The target is the bacterial small ribosomal subunit protein uS15.

Target sequence: MVEKKTTNIAEKNNSKKDVKKNDSGSSEFQVTVFTKRIKTLTEHLKINKKDHNTRRGLMRLVGKRKKILSYLKGKSTDRYDSIIKSLGLRR

Starting nanobody, numbered sequentially: EVQLVESGGGLVQPGGSLRLSCAASGGTSNTIAMGWFRQAPGKEREFVAAIIADGGDTAYADSVKGRFTISADNSKNTAYLQMNSLKPEDTAVYYCAKLNRRLRIDWGQGTLVTVSS

Modelled complex:
Amino acid sequence: MVEKKTTNIAEKNNSKKDVKKNDSGSSEFQVTVFTKRIKTLTEHLKINKKDHNTRRGLMRLVGKRKKILSYLKGKSTDRYDSIIKSLGLRR
Amino acid sequence: EVQLVESGGGLVQPGGSLRLSCAASGGTSNTIAMGWFRQAPGKEREFVAAIIADGGDTAYADSVKGRFTISADNSKNTAYLQMNSLKPEDTAVYYCAKLNRRLRIDWGQGTLVTVSS
Repeated sequence: MVEKKTTNIAEKNNSKKDVKKNDSGSSEFQVTVFTKRIKTLTEHLKINKKDHNTRRGLMRLVGKRKKILSYLKGKSTDRYDSIIKSLGLRR
Repeated sequence: EVQLVESGGGLVQPGGSLRLSCAASGGTSNTIAMGWFRQAPGKEREFVAAIIADGGDTAYADSVKGRFTISADNSKNTAYLQMNSLKPEDTAVYYCAKLNRRLRIDWGQGTLVTVSS
């Protein structure tokens, strides 16, 4: 493994990690959006029970929201608790 | 090219009110949500409020719930943040954000809100 290559990637990723950390709040933004879309697709599927493409899309959104919430919980319990309370997603 | 222009910031006494506006232009057909964030000196930028373009659902940070109200005028591609009962701890640069269908976030330049006696 070329140390210069690995070091540069890690340094740039650390800079992106700093920018990603300065994306503080983008997790809340995305969770809010996914929660609304999940609700909308769930209501759609109550009427269109055989819309399997939409059902697959719904399951992907649930998975994405779960990943973002897990990430947020690991970064900041306070932020996690706040958005869960705001969106009514209490444990 | 998306542009977000915030306005309405300023100096206000504790207990006062301000209304922030964020006008979005360029590429606005892909907007699925708008939101407000803030960054106080020495702190990380934090989420304040969001509103979903479709259906108008909202979410708020606990620290502002009951005092701040986000709304939108879709005909003007504009989001508003009504801030009531302002406290010195609300002092920050407030940033508007727009989320598109590809989950990319566009940011405004920020508007300063100072709550001080």

All structures and changes in binding described here are computed predictions, not measurements.

## Round 1: Positions 52, 57 and 98

Binder I52 rests against target T32, V33 and K36, D57 forms a salt bridge with that lysine, and K98 grazes target F29. Do I52->L, D57->L and K98->R loosen the binder's hold?

Result: No, the predicted hold is about the same, so the starting design remains the template, our best so far. L52 keeps target V33 and K36, the salt bridge goes, and R98 finds no steady partner. The bridge seems dispensable in this combination.

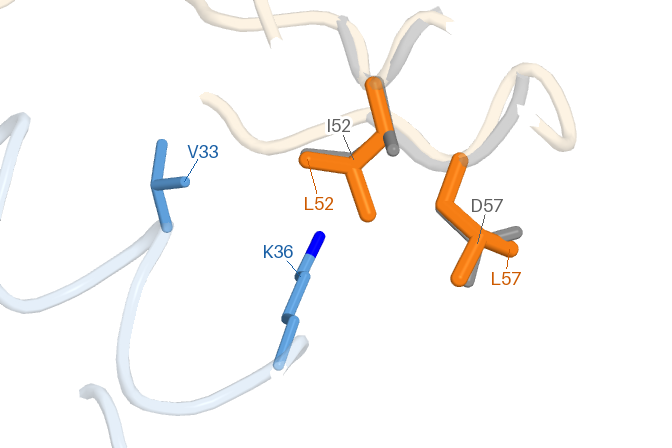
I52->L and D57->L beside target V33 and K36, with old side chains gray, new ones orange and target residues blue. In every panel, a dashed line is a polar contact in that particular model; the text counts only contacts that most of the models share.

## Round 2: Positions 97 and 99

In CDR3, A97 and L99 both touch target F29, and L99 also meets target V33. Is binding better after A97->V and L99->W, or not?

Result: It is predicted to be worse, and no reliable pose emerges. Both side chains grow, so crowding near target F29 is plausible.

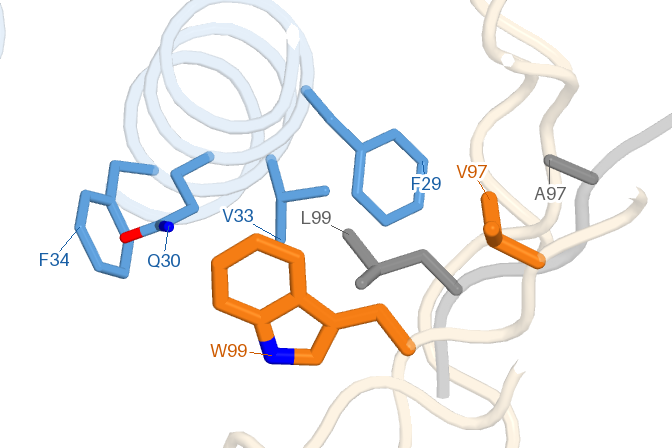
L99->W and A97->V near target F29, V33 and F34.

## Round 3: Positions 33 and 55

Binder A33 lies against target F29, while G55 brushes target K36. Were the binder to carry A33->F and G55->S, how would it fare?

Result: Likely worse than the template, with its placement uncertain. A ring may not fit where alanine sits, though the serine could also contribute.

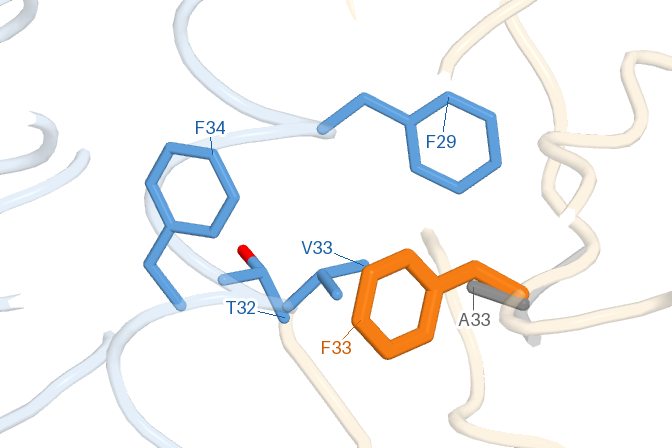
A33->F among target F29, T32, V33 and F34.

## Round 4: Position 52

Return to I52 in CDR2, which contacts target T32, V33 and K36. Is I52->E enhancing, neutral or detrimental?

Result: Detrimental to predicted affinity, with no dependable pose. In this template, the glutamate may sacrifice nonpolar contact without finding a partner for its charge.

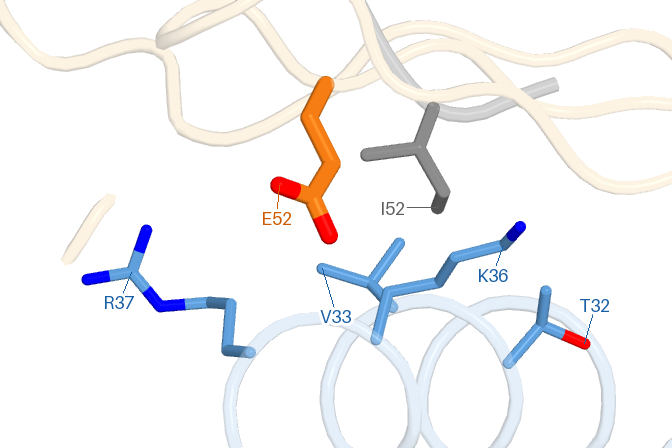
I52->E near target T32, V33, K36 and R37.

## Round 5: Positions 34 and 103

Binder M34 skims target F29, and binder L103 leans on target F34. Do M34->L and L103->F weaken the hold?

Result: No, the modelled hold is essentially unaffected, and the template stays. Each new residue keeps its predecessor's partner, suggesting that the ring gains little in this pose.

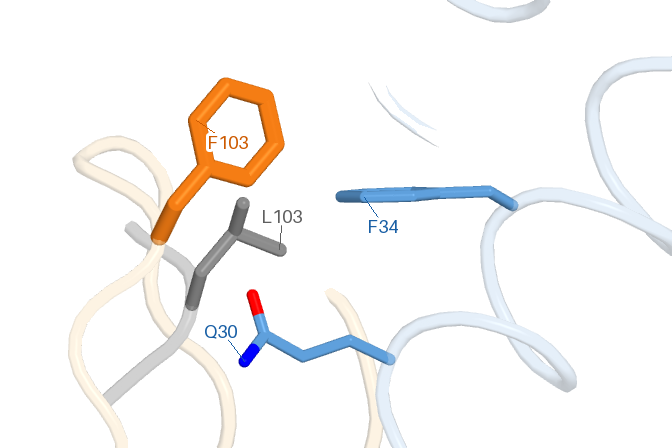
L103->F beside target Q30 and F34.

## Round 6: Positions 35 and 57

G35 in CDR1 hardly reaches target F29, while binder D57 pairs with target K36. Does binding improve with G35->F and D57->E?

Result: No, the prediction is worse and the pose unresolved. Glutamate preserves the charge, so the added ring is the likelier cause, though the two are not separated here.

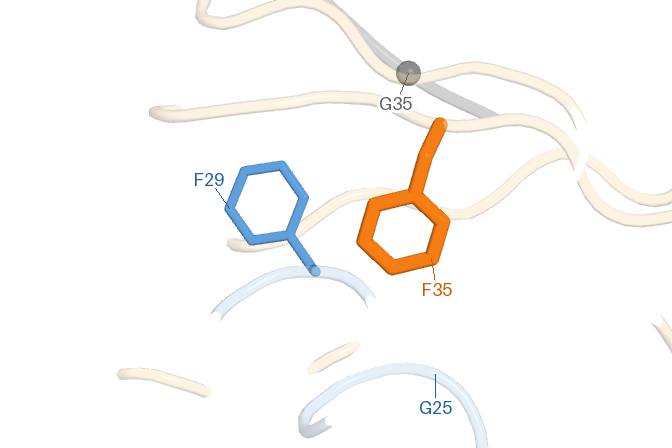
G35->F near target G25 and F29.

## Round 7: Positions 52, 99 and 103

Binder I52 still meets target T32, V33 and K36, L99 covers target F29 and V33, and L103 touches target F34. How would a binder with I52->E, L99->G and L103->F compare?

Result: Likely far better, and it becomes the template. The pose shifts, with G99 only grazing the target. E52 lies along target K36 and forms a salt bridge with target K39, while F103 nestles among target V33, F34, R37 and L61. Binder D57 also pairs with K39, I32 gains target K36, and A50 gains target T32, although I105 leaves target S26.

Recall that I52->E alone is unfavorable, and that L103->F brings no gain alongside M34->L. Perhaps removing the side chain at 99 lets the binder settle where both become useful, but no variant tests L99->G alone.

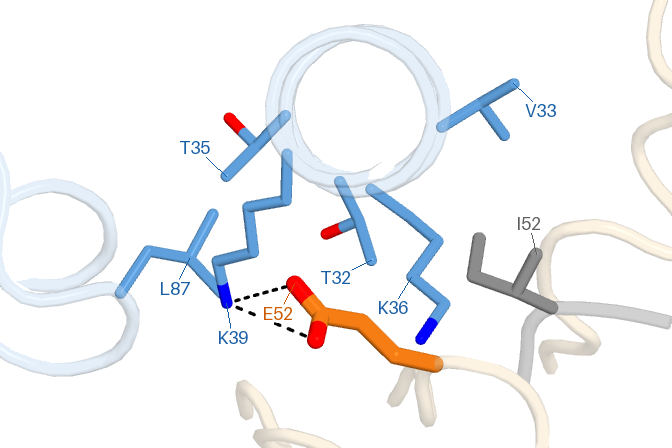
I52->E with target T32, V33, K36 and K39.

## Round 8: Positions 32, 35 and 100

Binder I32 now contacts target V33 and K36, while G35 and N100 lightly touch target F29 and V33, respectively. How would you classify I32->S, G35->L and N100->F together: enhancing, neutral or detrimental?

Result: Strongly detrimental in the prediction, with no trustworthy pose. Lost nonpolar contact at 32 or added bulk at 35 or 100 could be responsible.

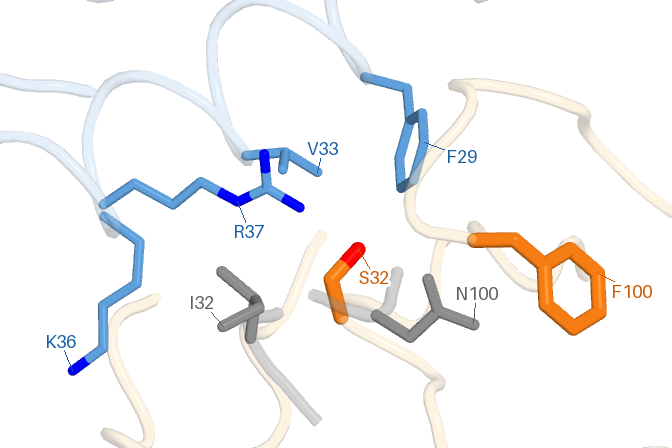
I32->S and N100->F near target F29, V33, K36 and R37.

## Round 9: Positions 35 and 105

Target F29 supports binder I105 and just reaches binder G35. Is the hold reduced by G35->N and I105->T?

Result: Yes, the predicted hold is greatly reduced, and the binder cannot be placed reliably. Polar side chains may be poor neighbors for this aromatic ring.

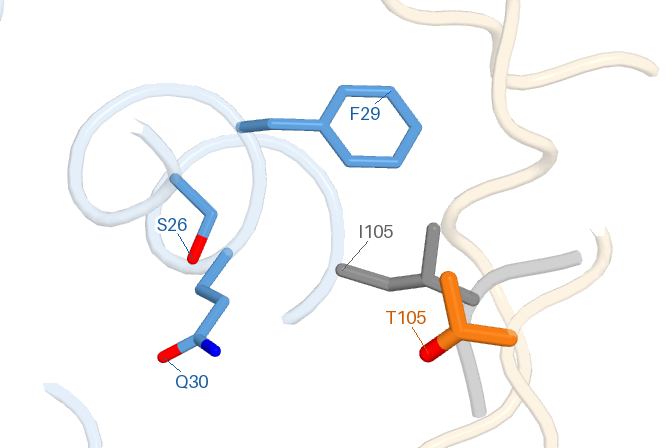
I105->T beside target S26, F29 and Q30.

## Round 10: Position 35

Now take binder G35 by itself, with its faint contact to target F29. Is binding better after G35->F, or not?

Result: It is computed to be far worse. F35 does reach target F29 and T32, but the binder shifts. Its framework E44 gains a salt bridge with target R79, and F47 meets target I83 and S86. Meanwhile binder I32, A33 and F37 lose target K36, F29 and S26, respectively. The ring seems to push the binder out of a better fit, despite the new contacts.

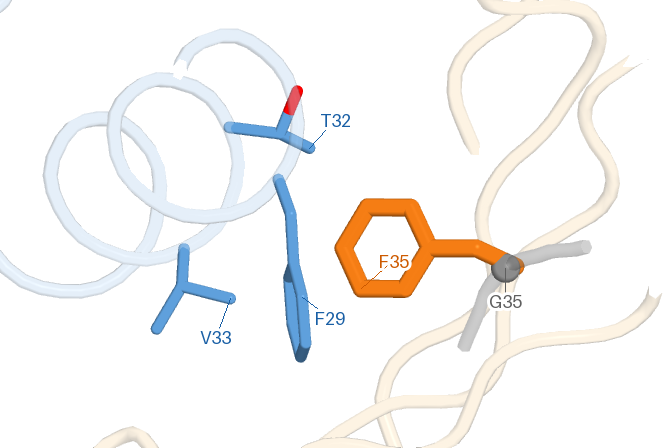
G35->F with target F29, T32 and V33.

## Round 11: Positions 58 and 101

Binder T58 brushes target S86, and binder R101 sits near target R37. Given T58->V and R101->Q, how would the binder fare?

Result: Likely better, and both edits enter the template. V58 remains peripheral, while Q101 rests on target R37. Relief of repulsion between positive charges is a reasonable explanation, though valine may contribute.

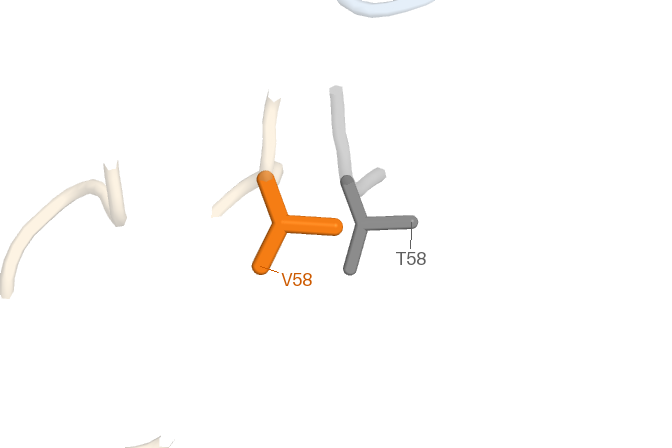
T58->V, with no target residue close enough to draw.

## Round 12: Positions 33, 54 and 103

Binder A33 touches target F29, D54 skims target K36, and F103 sits among target V33, F34, R37 and L61. Do A33->L, D54->E and F103->I help, hurt or change nothing?

Result: They hurt predicted binding badly and leave the pose uncertain. Crowding at 33 and loss of the ring's broad surface at 103 are both plausible causes.

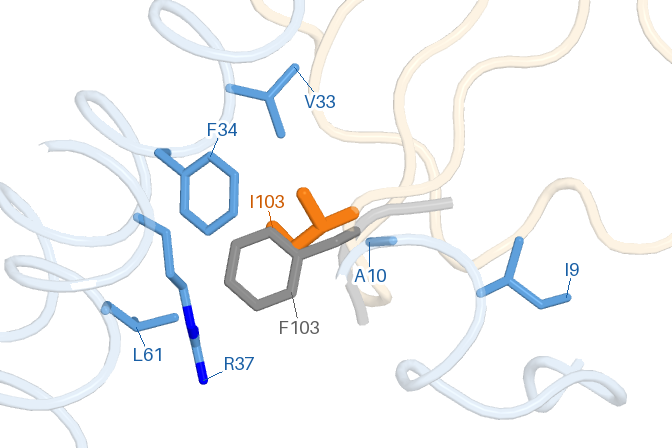
F103->I among target V33, F34, R37 and L61.

## Round 13: Position 99

Binder G99 makes only glancing contact with target F29 and V33. Does G99->F reduce the hold?

Result: Yes, the expected hold drops sharply. There is no dependable pose to inspect, but this fits the idea that the template needs space at 99.

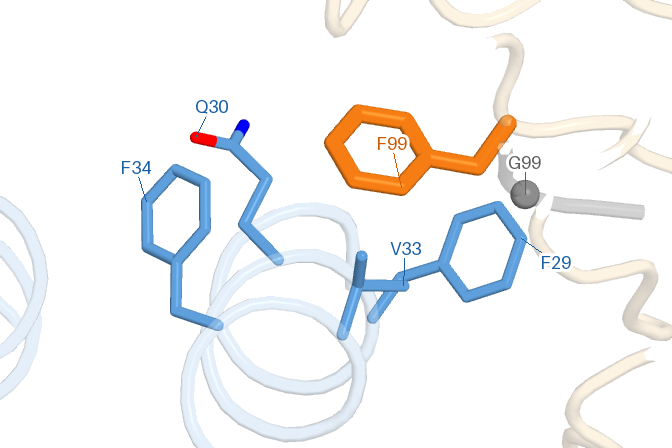
G99->F near target F29, Q30, V33 and F34.

## Round 14: Positions 33, 101 and 105

Binder A33 and I105 both contact target F29, and Q101 lies against target R37. Do A33->L, Q101->A and I105->H improve binding?

Result: No, the prediction is far worse, without a settled pose. The cause is unresolved, although every variant that enlarges A33 has lost ground.

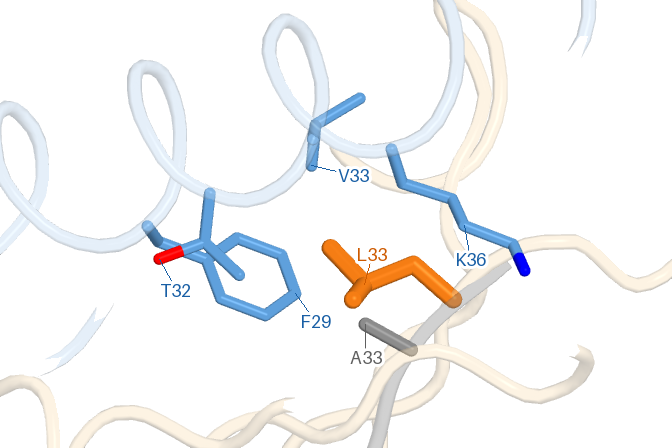
A33->L near target F29, T32, V33 and K36.

## Round 15: Positions 99 and 103

Binder G99 grazes target F29 and V33, while F103 meets target V33, F34, R37 and L61. How would G99->A with F103->Y fare against the template?

Result: Likely far worse. A99 presses on target F29 and V33, Y103 loses target R37, and the pose moves. Binder A59 gains target L87, and Y60 makes a backbone hydrogen bond with target S86. Even an added methyl or hydroxyl may upset the fit, but we cannot say which matters.

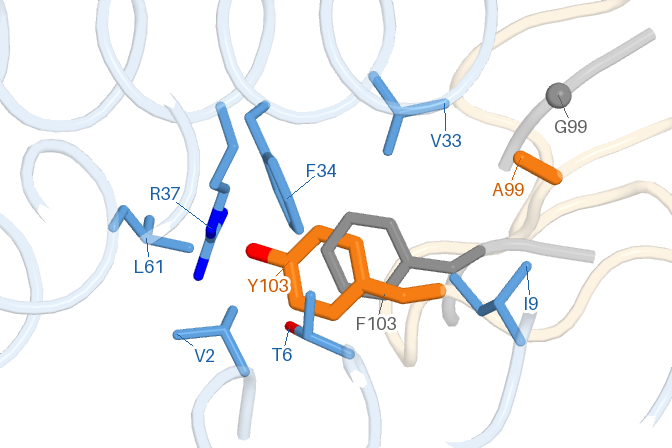
F103->Y and G99->A with target V33, F34, R37 and L61.

## Round 16: Position 50

A50 in CDR2 sits against target F29 and T32. Would you call A50->L enhancing, neutral or detrimental?

Result: Severely detrimental to modelled affinity, with no reliable placement. Alanine probably fills the available space already.

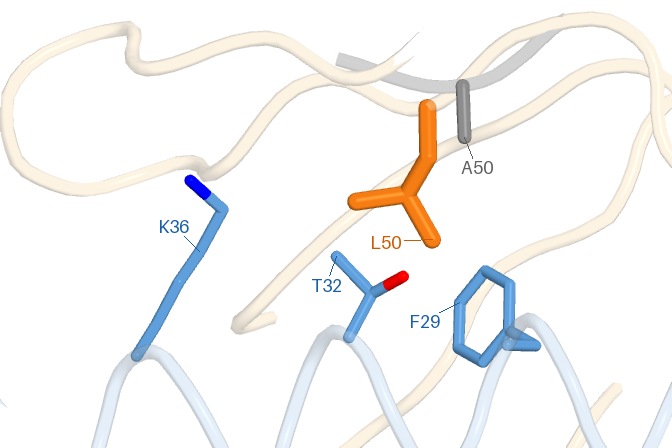
A50->L beside target F29, T32 and K36.

## Round 17: Position 32

I32 in CDR1 touches target V33 and K36. Does I32->L loosen the hold?

Result: No, the predicted hold becomes firmer, and the edit joins the template. L32 keeps those partners and adds target R37. Moving the branch point outward apparently improves its reach while keeping it nonpolar.

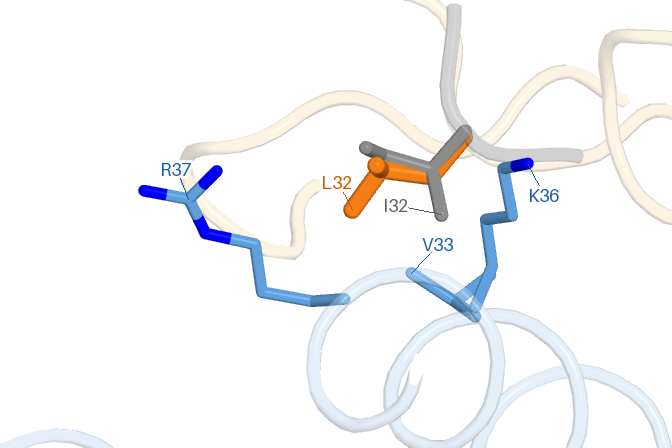
I32->L with target V33, K36 and R37.

## What the target wants

The best design carries I32->L, I52->E, T58->V, L99->G, R101->Q and L103->F, and is predicted to bind far better than the start.

Final sequence: EVQLVESGGGLVQPGGSLRLSCAASGGTSNTLAMGWFRQAPGKEREFVAAIEADGGDVAYADSVKGRFTISADNSKNTAYLQMNSLKPEDTAVYYCAKGNQRFRIDWGQGTLVTVSS

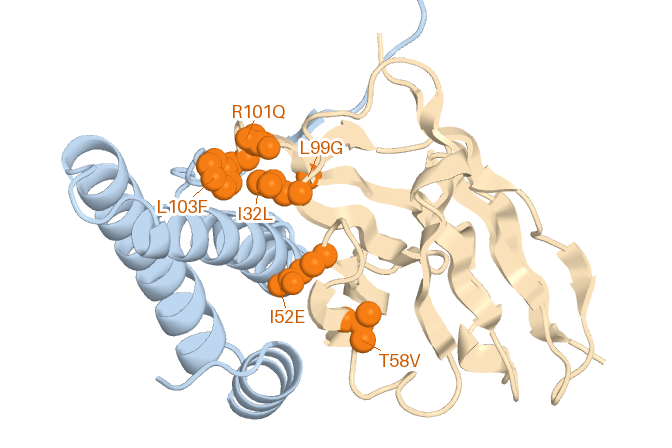
The final complex, with the target pale blue, the binder pale orange and side chains that differ from the start as orange spheres.

The predictions favor a close nonpolar fit around target F29, supplied by binder F37, F47 and I105 and the small A33, A50 and A97, with glycine at 35 and 99 apparently leaving room. Farther along the target helix, they favor leucine at binder 32 against target V33, K36 and R37, and phenylalanine at 103 against target V33, F34, R37 and L61.

Around this core, they favor acidic binder residues at 52 and 57 facing target K39, and neutral Q101 hydrogen bonding to target R37. The framework adds hydrogen bonds from E44 to target S24 and from D62 and K65 to target S82.

They disfavor added bulk at binder 35, 50 and 99. Combined edits also suggest avoiding larger residues at 33, polar ones at 105 and positive charge at 101. Above all, E52, G99 and F103 are favored as a set, since the glutamate introduced alone weakens predicted binding.